Biochemist: Which surface of our target, a bacterial TfoX N-terminal domain-containing protein, does this nanobody cover?

The target: MPKDTFKDYVLEQLSAVPEVHCRPMFSGYGLYLGKNFFGIISDAQLYFRTDDMTSQRYKIAGMKPFAPSDKQVLKNYYEVPVEVLEDRNSLETWAREAASLE

The starting nanobody: QWQLVESGGGLVQAGGSLRLSCTASGFTVRYYIMAWYRQTAGNEREWVAFIFPGGDTLYAKSVKGRFTISRDNAKNTVYLQMNSLKPEDTAVYYCATEEDGEFDPSDWDYWGQGTPVTVSS

Backbone model:
């Protein structure tokens, strides 16, 4: 299979977090930390799982929930801001928060 | 040790309803993407619906508005409520989940045995 440059970049940015891996999913990838699904890669964008509390910092950053089609929105998965994605320490913190949700 | 067992399929007239169940053992469904797929003879399995950790759902265009995926965490069970059934919904329905990343060289996905649904015109 051809390499997915964005997926490889995301995994590299998370390389210091043990047990992070991805699996193919319909039109992208699902992200796991150990047994915990925490994120989605779709259309060269990264989304993390949120709840009502954790989504606030995403909303303050102007991020929107994942909308795979015009009529369907996953309200508990928000786009990760580019400034977080590009800072490994921030990305690790946000990924671990997403993976810790109940 | 992970197992998925579907039930609830059968014969139904067009316009009717069925509810499929998928009971999991060996893992807790609320932590995983759970899916329904369906397959007609001679064709590849077709995705029908996802339910994500946290409760979000996503549907194929062909079933959106007619089918509802849901989950009962106390019963470790995922459901597919199928309303306004059409003959083209006739298929064997499978529930499935993605592997959690533990080493398991033989299984990419876990699937149930399938439950057949026939919708008569």
């Amino acid at each position: 299979m051809p390499k997915d440059t964005f997926k490889d970049y995301v995994l590299e940015q998370l390389s210091a977090v043990p047990e992070v891996h991805c699996r193919p999913m319909f039109s992208g990838y699902g992200l796991y930390l150990g047994k915990n699904f925490f994120g989605i890669i779709s259309d060269a964008q990264l989304y993390f799982r949120t709840d009502d509390m954790t989504s606030q910092r995403y909303k303050i950053a102007g991020m929107k929930p994942f909308a795979p089609s015009d009529k369907q929105v996953l309200k508990n998965y928000y786009e990760v801001p580019v400034e977080v994605l590009e800072d490994r320490n921030s990305l690790e913190t946000w990924a671990r928060e997403a993976a810790s949700l109940e | 040790q992970w197992q998925l067992v579907e039930s609830g399929g059968g014969l139904v007239q067009a316009g009717g309803s069925l509810r499929l169940s998928c009971t999991a053992s060996g893992f807790t469904v609320r932590y995983y993407i759970m899916a329904w797929y369906r397959q007609t003879a001679g064709n590849e399995r077709e995705w029908v619906a996802f339910i994500f950790p946290g409760g979000d759902t996503l549907y194929a265009k062909s079933v959106k508005g007619r089918f509802t995926i849901s989950r009962d965490n106390a019963k470790n069970t995922v459901y597919l409520q199928m309303n306004s059934l059409k003959p083209e919904d006739t298929a064997v329905y499978y529930c499935a989940t993605e592997e959690d990343g533990e080493f398991d060289p033989s299984d990419w996905d876990y699937w149930g045995q399938g439950t057949p649904v026939t919708v008569s015109s």

Structural biologist: It covers several strands and their neighbouring loops, including the target's Arg23, Phe26, Phe37 and the stretch from Gln72 to Tyr77. Numbering runs sequentially along each chain, not by an antibody scheme. Every structure and binding effect here is computed rather than measured.

Biochemist: How does D56L, in the binder's CDR2, alter recognition of the target?

Structural biologist: Predicted recognition worsens. Asp56 lies against target residues Leu74 through Tyr77, hydrogen-bonding to the backbones of Lys75 and Asn76 and to the Asn76 side chain. Leucine's side chain cannot make those bonds, which may be why the mutant has no reliable placement. The starting design remains the incumbent.

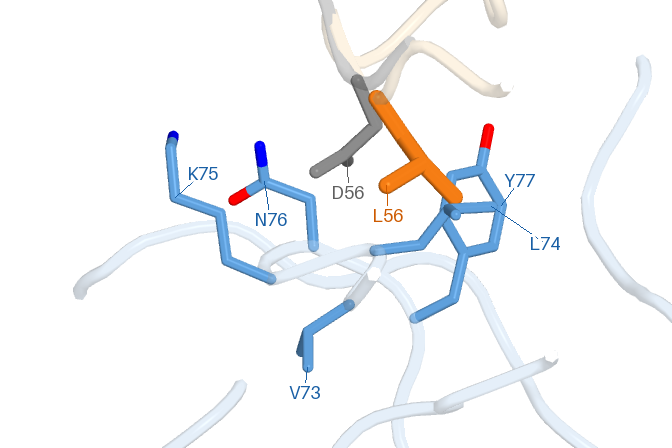
D56L, with the old side chain gray, the new one orange and target residues Val73 through Tyr77 blue. Only one of the repeated predictions is pictured each time, with dashes for its possible hydrogen bonds; the text follows the consensus of the predictions, so the two can differ.

Biochemist: Does W108F, in CDR3, hurt or help?

Structural biologist: Neither, by prediction, so Trp108 stays. It rests against target Arg23 and hydrogen-bonds to it through the backbone. Phe108 makes no lasting contact, but the binder's Glu98 and Asp109 pick up that arginine, perhaps compensating.

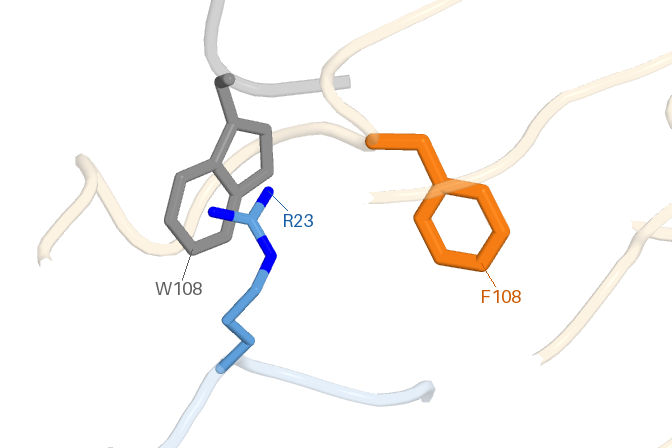
W108F beside target Arg23.

Biochemist: Would the CDR3 mutant E102D bind less well than the incumbent?

Structural biologist: No, it is expected to bind about as well. The binder's Glu102 has no stable partner, whereas the shorter aspartate forms a salt bridge with target Arg23. Binder Glu99 loses its backbone hydrogen bond to the same arginine, so the effects may cancel. The incumbent stands.

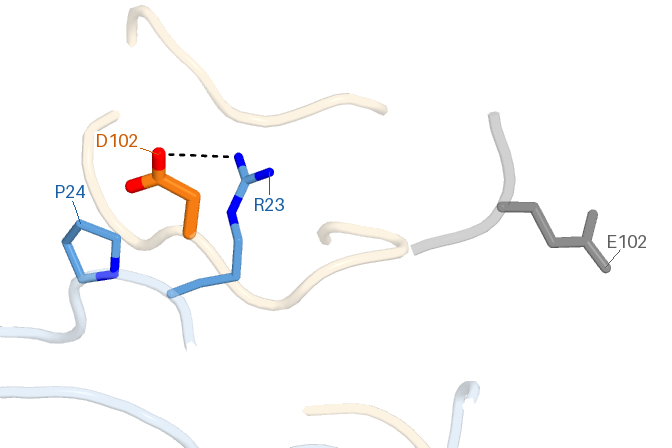
E102D with target Arg23 and Pro24.

Biochemist: Would swapping to Y59F/E98G/E102G improve our hit?

Structural biologist: Yes, it is a predicted improvement and becomes the incumbent. In CDR2, Phe59 keeps tyrosine's backbone hydrogen bond to target Gln72. In CDR3, Gly98 gives up glutamate's hydrogen bond to target Tyr32, Gly102 grazes target Pro24 and Met25, and Glu99 loses its backbone bond to target Arg23. Those contacts don't explain the gain, and no single mutation can take the credit.

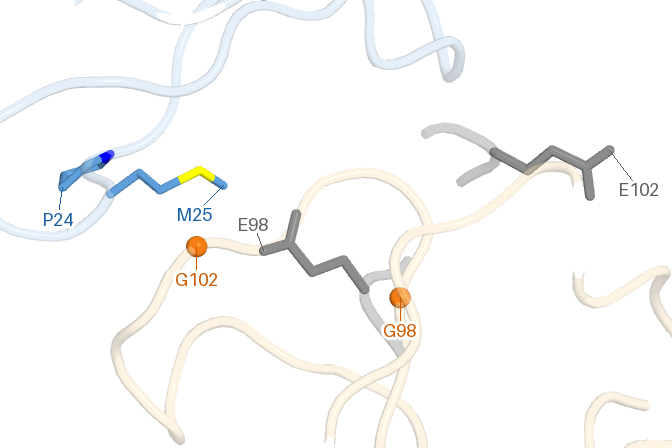
E98G/E102G with target Pro24 and Met25.

Biochemist: Would you keep or drop G102I on that background?

Structural biologist: Drop it; modelled binding suffers. Isoleucine brushes target Arg23 in place of Pro24 and Met25, and binder Asp100 loses its salt bridge to that arginine. A branched, nonpolar side chain may force the loop into a less suitable shape.

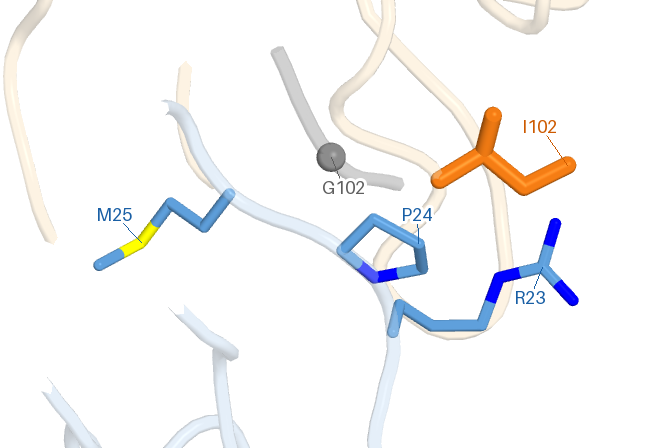
G102I with target Arg23, Pro24 and Met25.

Biochemist: What does R30E/F52N/G101A do to recognition?

Structural biologist: It is predicted to worsen sharply, with no dependable bound arrangement. In the incumbent, Arg30 in CDR1 pairs with target Glu102, Phe52 in CDR2 nestles against target Phe37, Leu74 and Tyr77, and Gly101 in CDR3 makes a backbone hydrogen bond to target Tyr32. Reversing a charge, removing a ring or restricting the loop could each contribute.

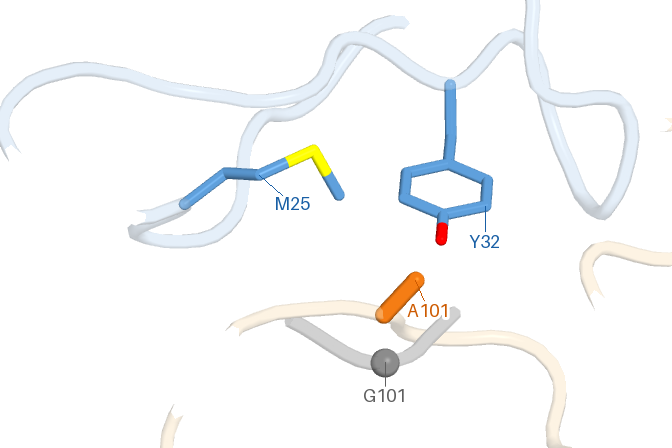
G101A with target Met25 and Tyr32.

Biochemist: Tell me whether I33S/D100G/G102P hurts or helps.

Structural biologist: It hurts predicted binding badly, and the mutant cannot be placed with confidence. It removes the CDR1 isoleucine that meets target Phe37, and the aspartate that engages target His21, Arg23 and Tyr32. It also puts a rigid proline where glycine skims target Pro24 and Met25. This mutant alone cannot separate the three effects.

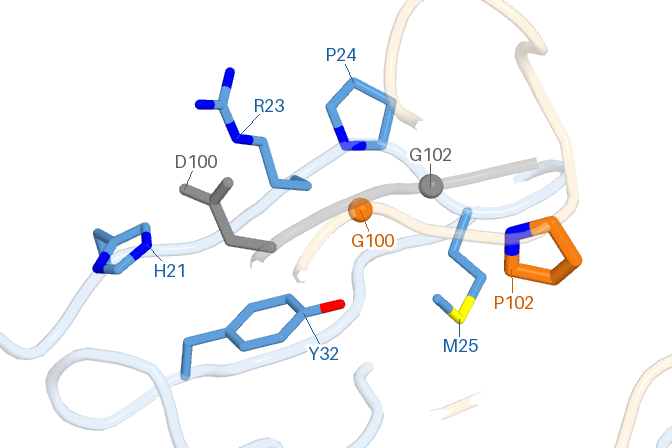
D100G/G102P with target His21, Arg23, Pro24, Met25 and Tyr32.

Biochemist: Would D56Y bind less well than the incumbent?

Structural biologist: Yes, far less well in the prediction, and no convincing complex emerges. Tyrosine can hydrogen-bond, but its hydroxyl sits beyond a bulky ring and probably cannot reproduce aspartate's close bonds to target Lys75 and Asn76.

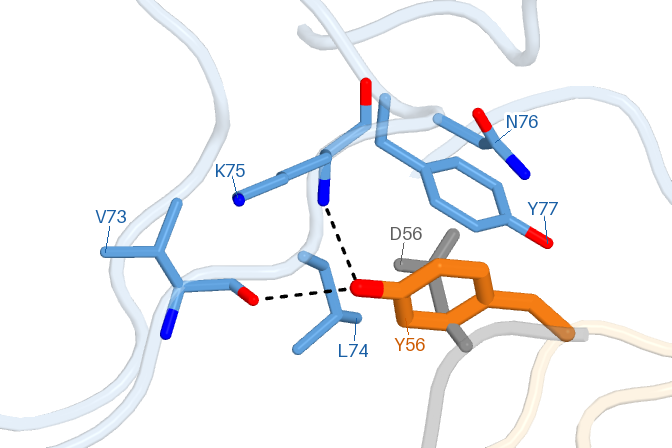
D56Y beside target Val73 through Tyr77.

Biochemist: Would Y32I, in the binder's CDR1, give us a better hit?

Structural biologist: Yes, computed binding improves, making this the new incumbent. Both side chains only graze target Lys35, but other contacts shift. Binder Trp2 now meets that lysine, binder Arg30 settles against target Glu102, and binder Tyr31 forms a backbone-to-backbone hydrogen bond with target Phe37, although binder Asp56 loses touch with target Tyr77. The smaller residue may let CDR1 sit closer.

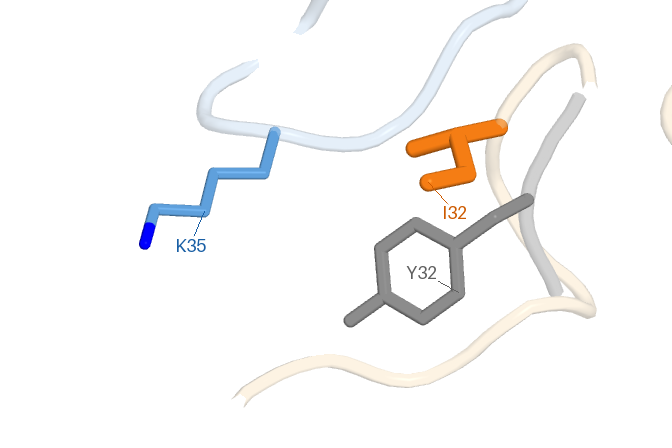
Y32I near target Lys35.

Biochemist: And I32W at the same position: keep or drop?

Structural biologist: Drop it; expected binding falls steeply. Tryptophan makes fuller contact with target Lys35, but binder Trp2 loses its own. The backbone bonds from binder Tyr31 to target Phe37 and from binder Gly101 to target Pro24 also disappear. The large ring plausibly props the surfaces apart, consistent with isoleucine outperforming tyrosine.

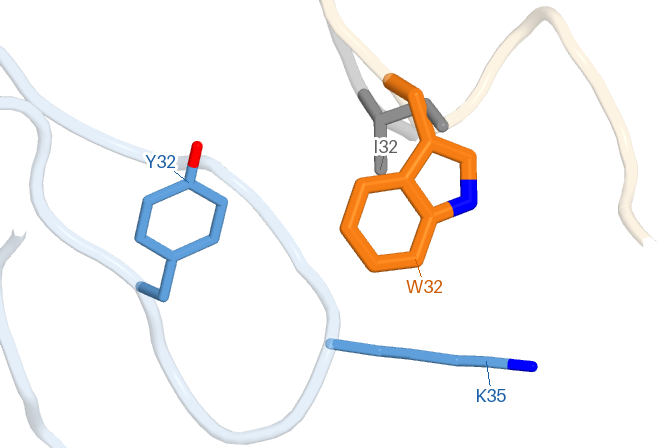
I32W with target Tyr32 and Lys35.

Biochemist: How does L58N, in CDR2, change recognition?

Structural biologist: Modelled recognition becomes much worse, leaving the binder's position uncertain. Leu58 fits against target Pro68, Gln72 and Leu74. Asparagine is similar in size but polar, and probably suits this largely nonpolar patch poorly.

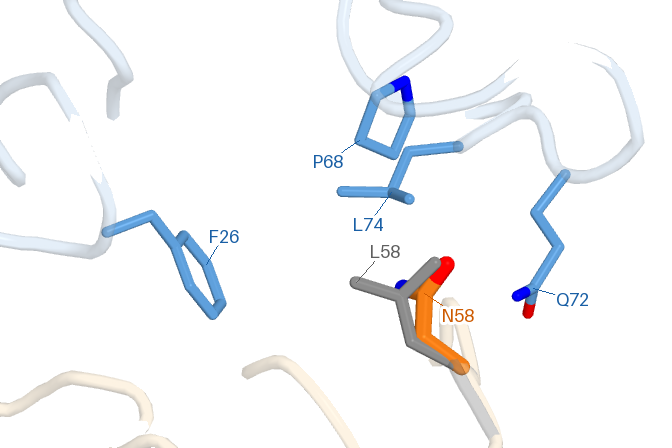
L58N with target Phe26, Pro68, Gln72 and Leu74.

Biochemist: Does I33Y help or hurt?

Structural biologist: It hurts, according to the prediction. Tyrosine retains isoleucine's contact with target Phe37 and also reaches Met25, so the contacts alone don't account for the decline.

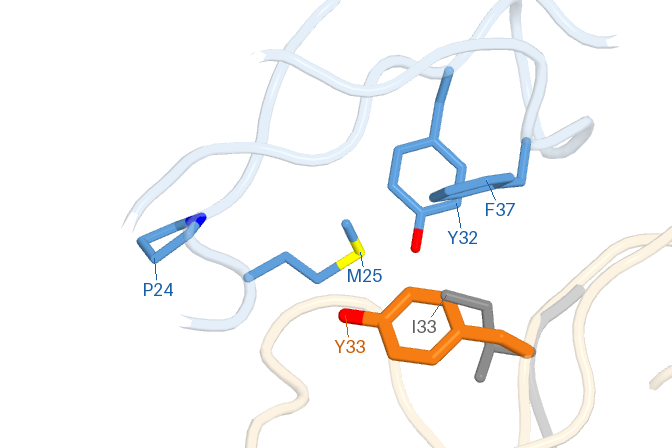
I33Y with target Pro24, Met25, Tyr32 and Phe37.

Biochemist: With Ile32 now in the binder, would D56L bind less well than the incumbent?

Structural biologist: Yes, it is predicted to bind far less well. Leucine again removes the carboxylate that bonds to target Lys75 and Asn76, and again no trustworthy arrangement appears. The revised CDR1 evidently cannot make up for it.

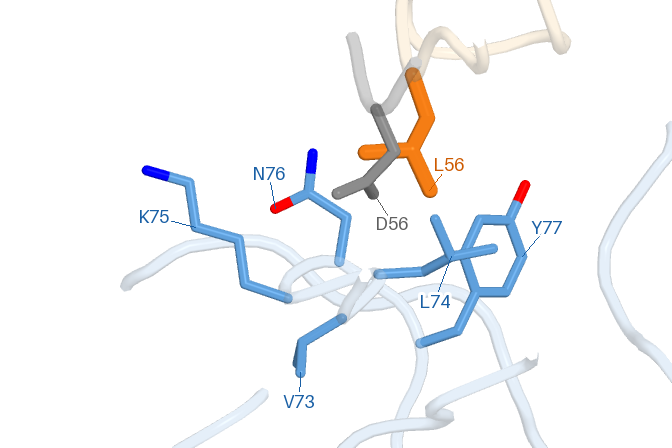
D56L alongside target Val73 through Tyr77.

Biochemist: Would trading the incumbent for its D100G mutant be an improvement?

Structural biologist: Yes, predicted binding is better, and this mutant takes over. Asp100 leans on target Arg23, whereas Gly100 makes a backbone hydrogen bond to target Tyr32, replacing one from binder Glu99. Glycine's flexibility may help the loop fit. The earlier triple mutant containing D100G may therefore owe its decline to the other mutations, though the background differs too.

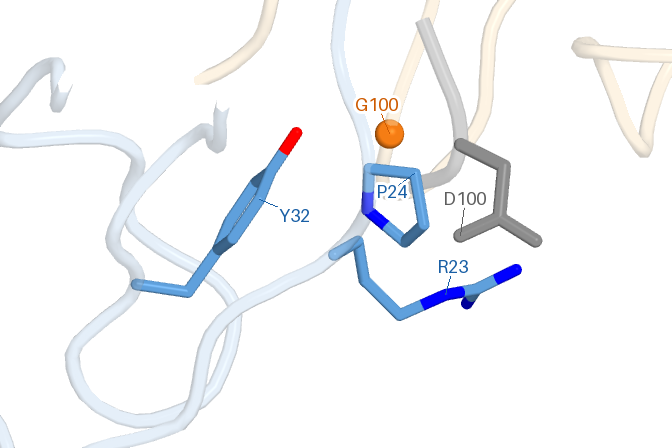
D100G with target Arg23, Pro24 and Tyr32.

Biochemist: Is G98K one to keep or drop?

Structural biologist: Drop it, as computed binding weakens. Gly98 lightly touches target Tyr32, while lysine brings a positive charge near target Arg23, suggesting repulsion. Binder Glu99 regains its backbone bond to target Tyr32, but binder Gly101 loses its bond to target Pro24.

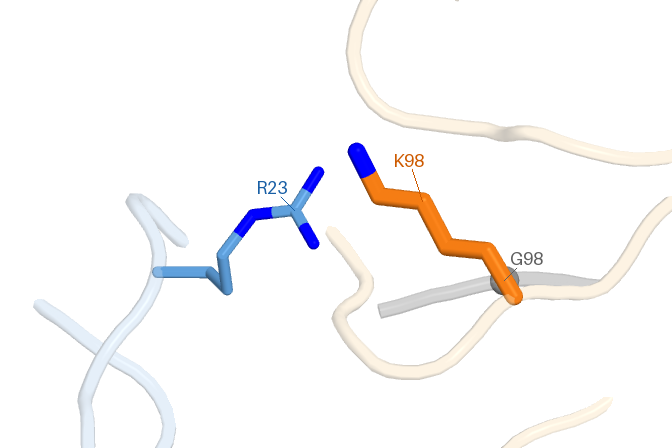
G98K near target Arg23.

Biochemist: How is recognition affected by D56W?

Structural biologist: It deteriorates greatly in the prediction, with no well-defined binding mode. Like leucine and tyrosine, tryptophan presumably cannot replace a compact hydrogen-bond acceptor beside target Lys75 and Asn76.

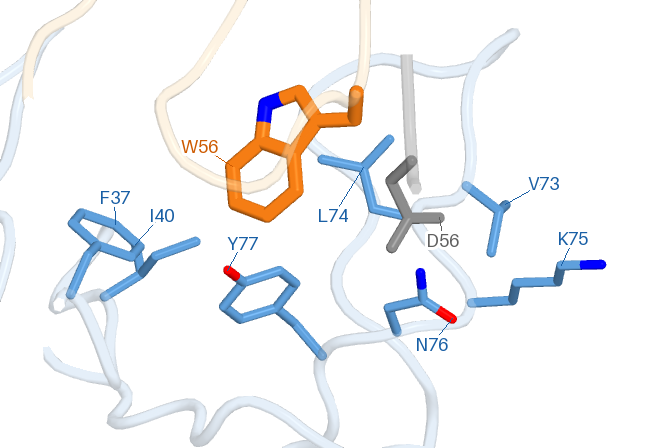
D56W with target Phe37, Ile40 and Val73 through Tyr77.

Biochemist: Does the reversion F59Y hurt or help?

Structural biologist: Neither; expected binding is about the same, and Phe59 stays. Both residues reach target Gln72 through their backbone, which probably makes the hydroxyl dispensable.

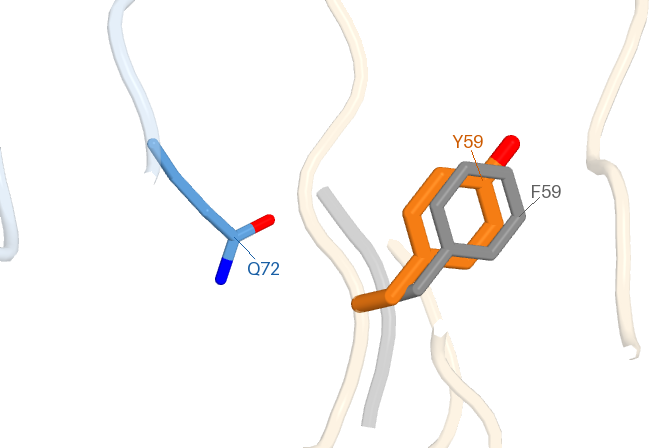
F59Y beside target Gln72.

Biochemist: Which design ranks highest overall?

Structural biologist: The one carrying Y32I/Y59F/E98G/D100G/E102G, which is predicted to bind far better than the start, with a confidently modelled interface.

Its sequence: QWQLVESGGGLVQAGGSLRLSCTASGFTVRYIIMAWYRQTAGNEREWVAFIFPGGDTLFAKSVKGRFTISRDNAKNTVYLQMNSLKPEDTAVYYCATGEGGGFDPSDWDYWGQGTPVTVSS

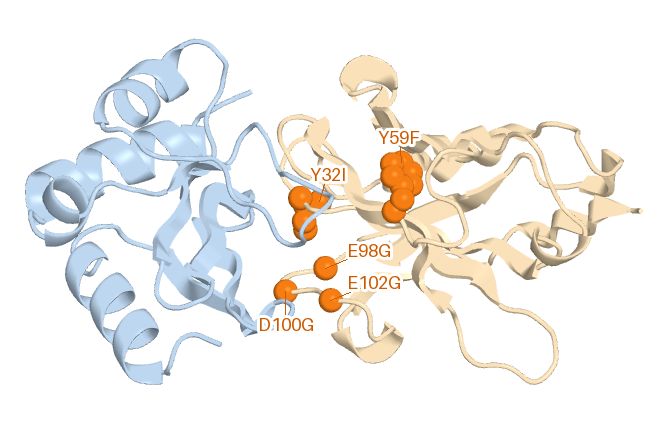
The final complex, with the target pale blue, the binder pale orange and side chains that differ from the start as orange spheres.

Biochemist: So what does this target want from a binder?

Structural biologist: In CDR2, the predictions favor aspartate at 56 to hydrogen-bond with target Lys75 and Asn76, and nonpolar leucine at 58 against target Pro68 and Leu74. In CDR1, they favor isoleucine at both 32 and 33, the latter against target Phe37. The binder's aromatic Phe52 and positively charged Arg30 also look useful, though neither is changed alone.

In CDR3, they favor glycine at 98, 100 and 102, in a loop whose backbone bonds to target Pro24, Phe26 and Tyr32 while its acidic Glu99 pairs with target Arg23. They disfavor bulky hydrophobic residues at binder position 56, asparagine at 58, large rings at 32 or 33, isoleucine at 102 and a positive charge at 98.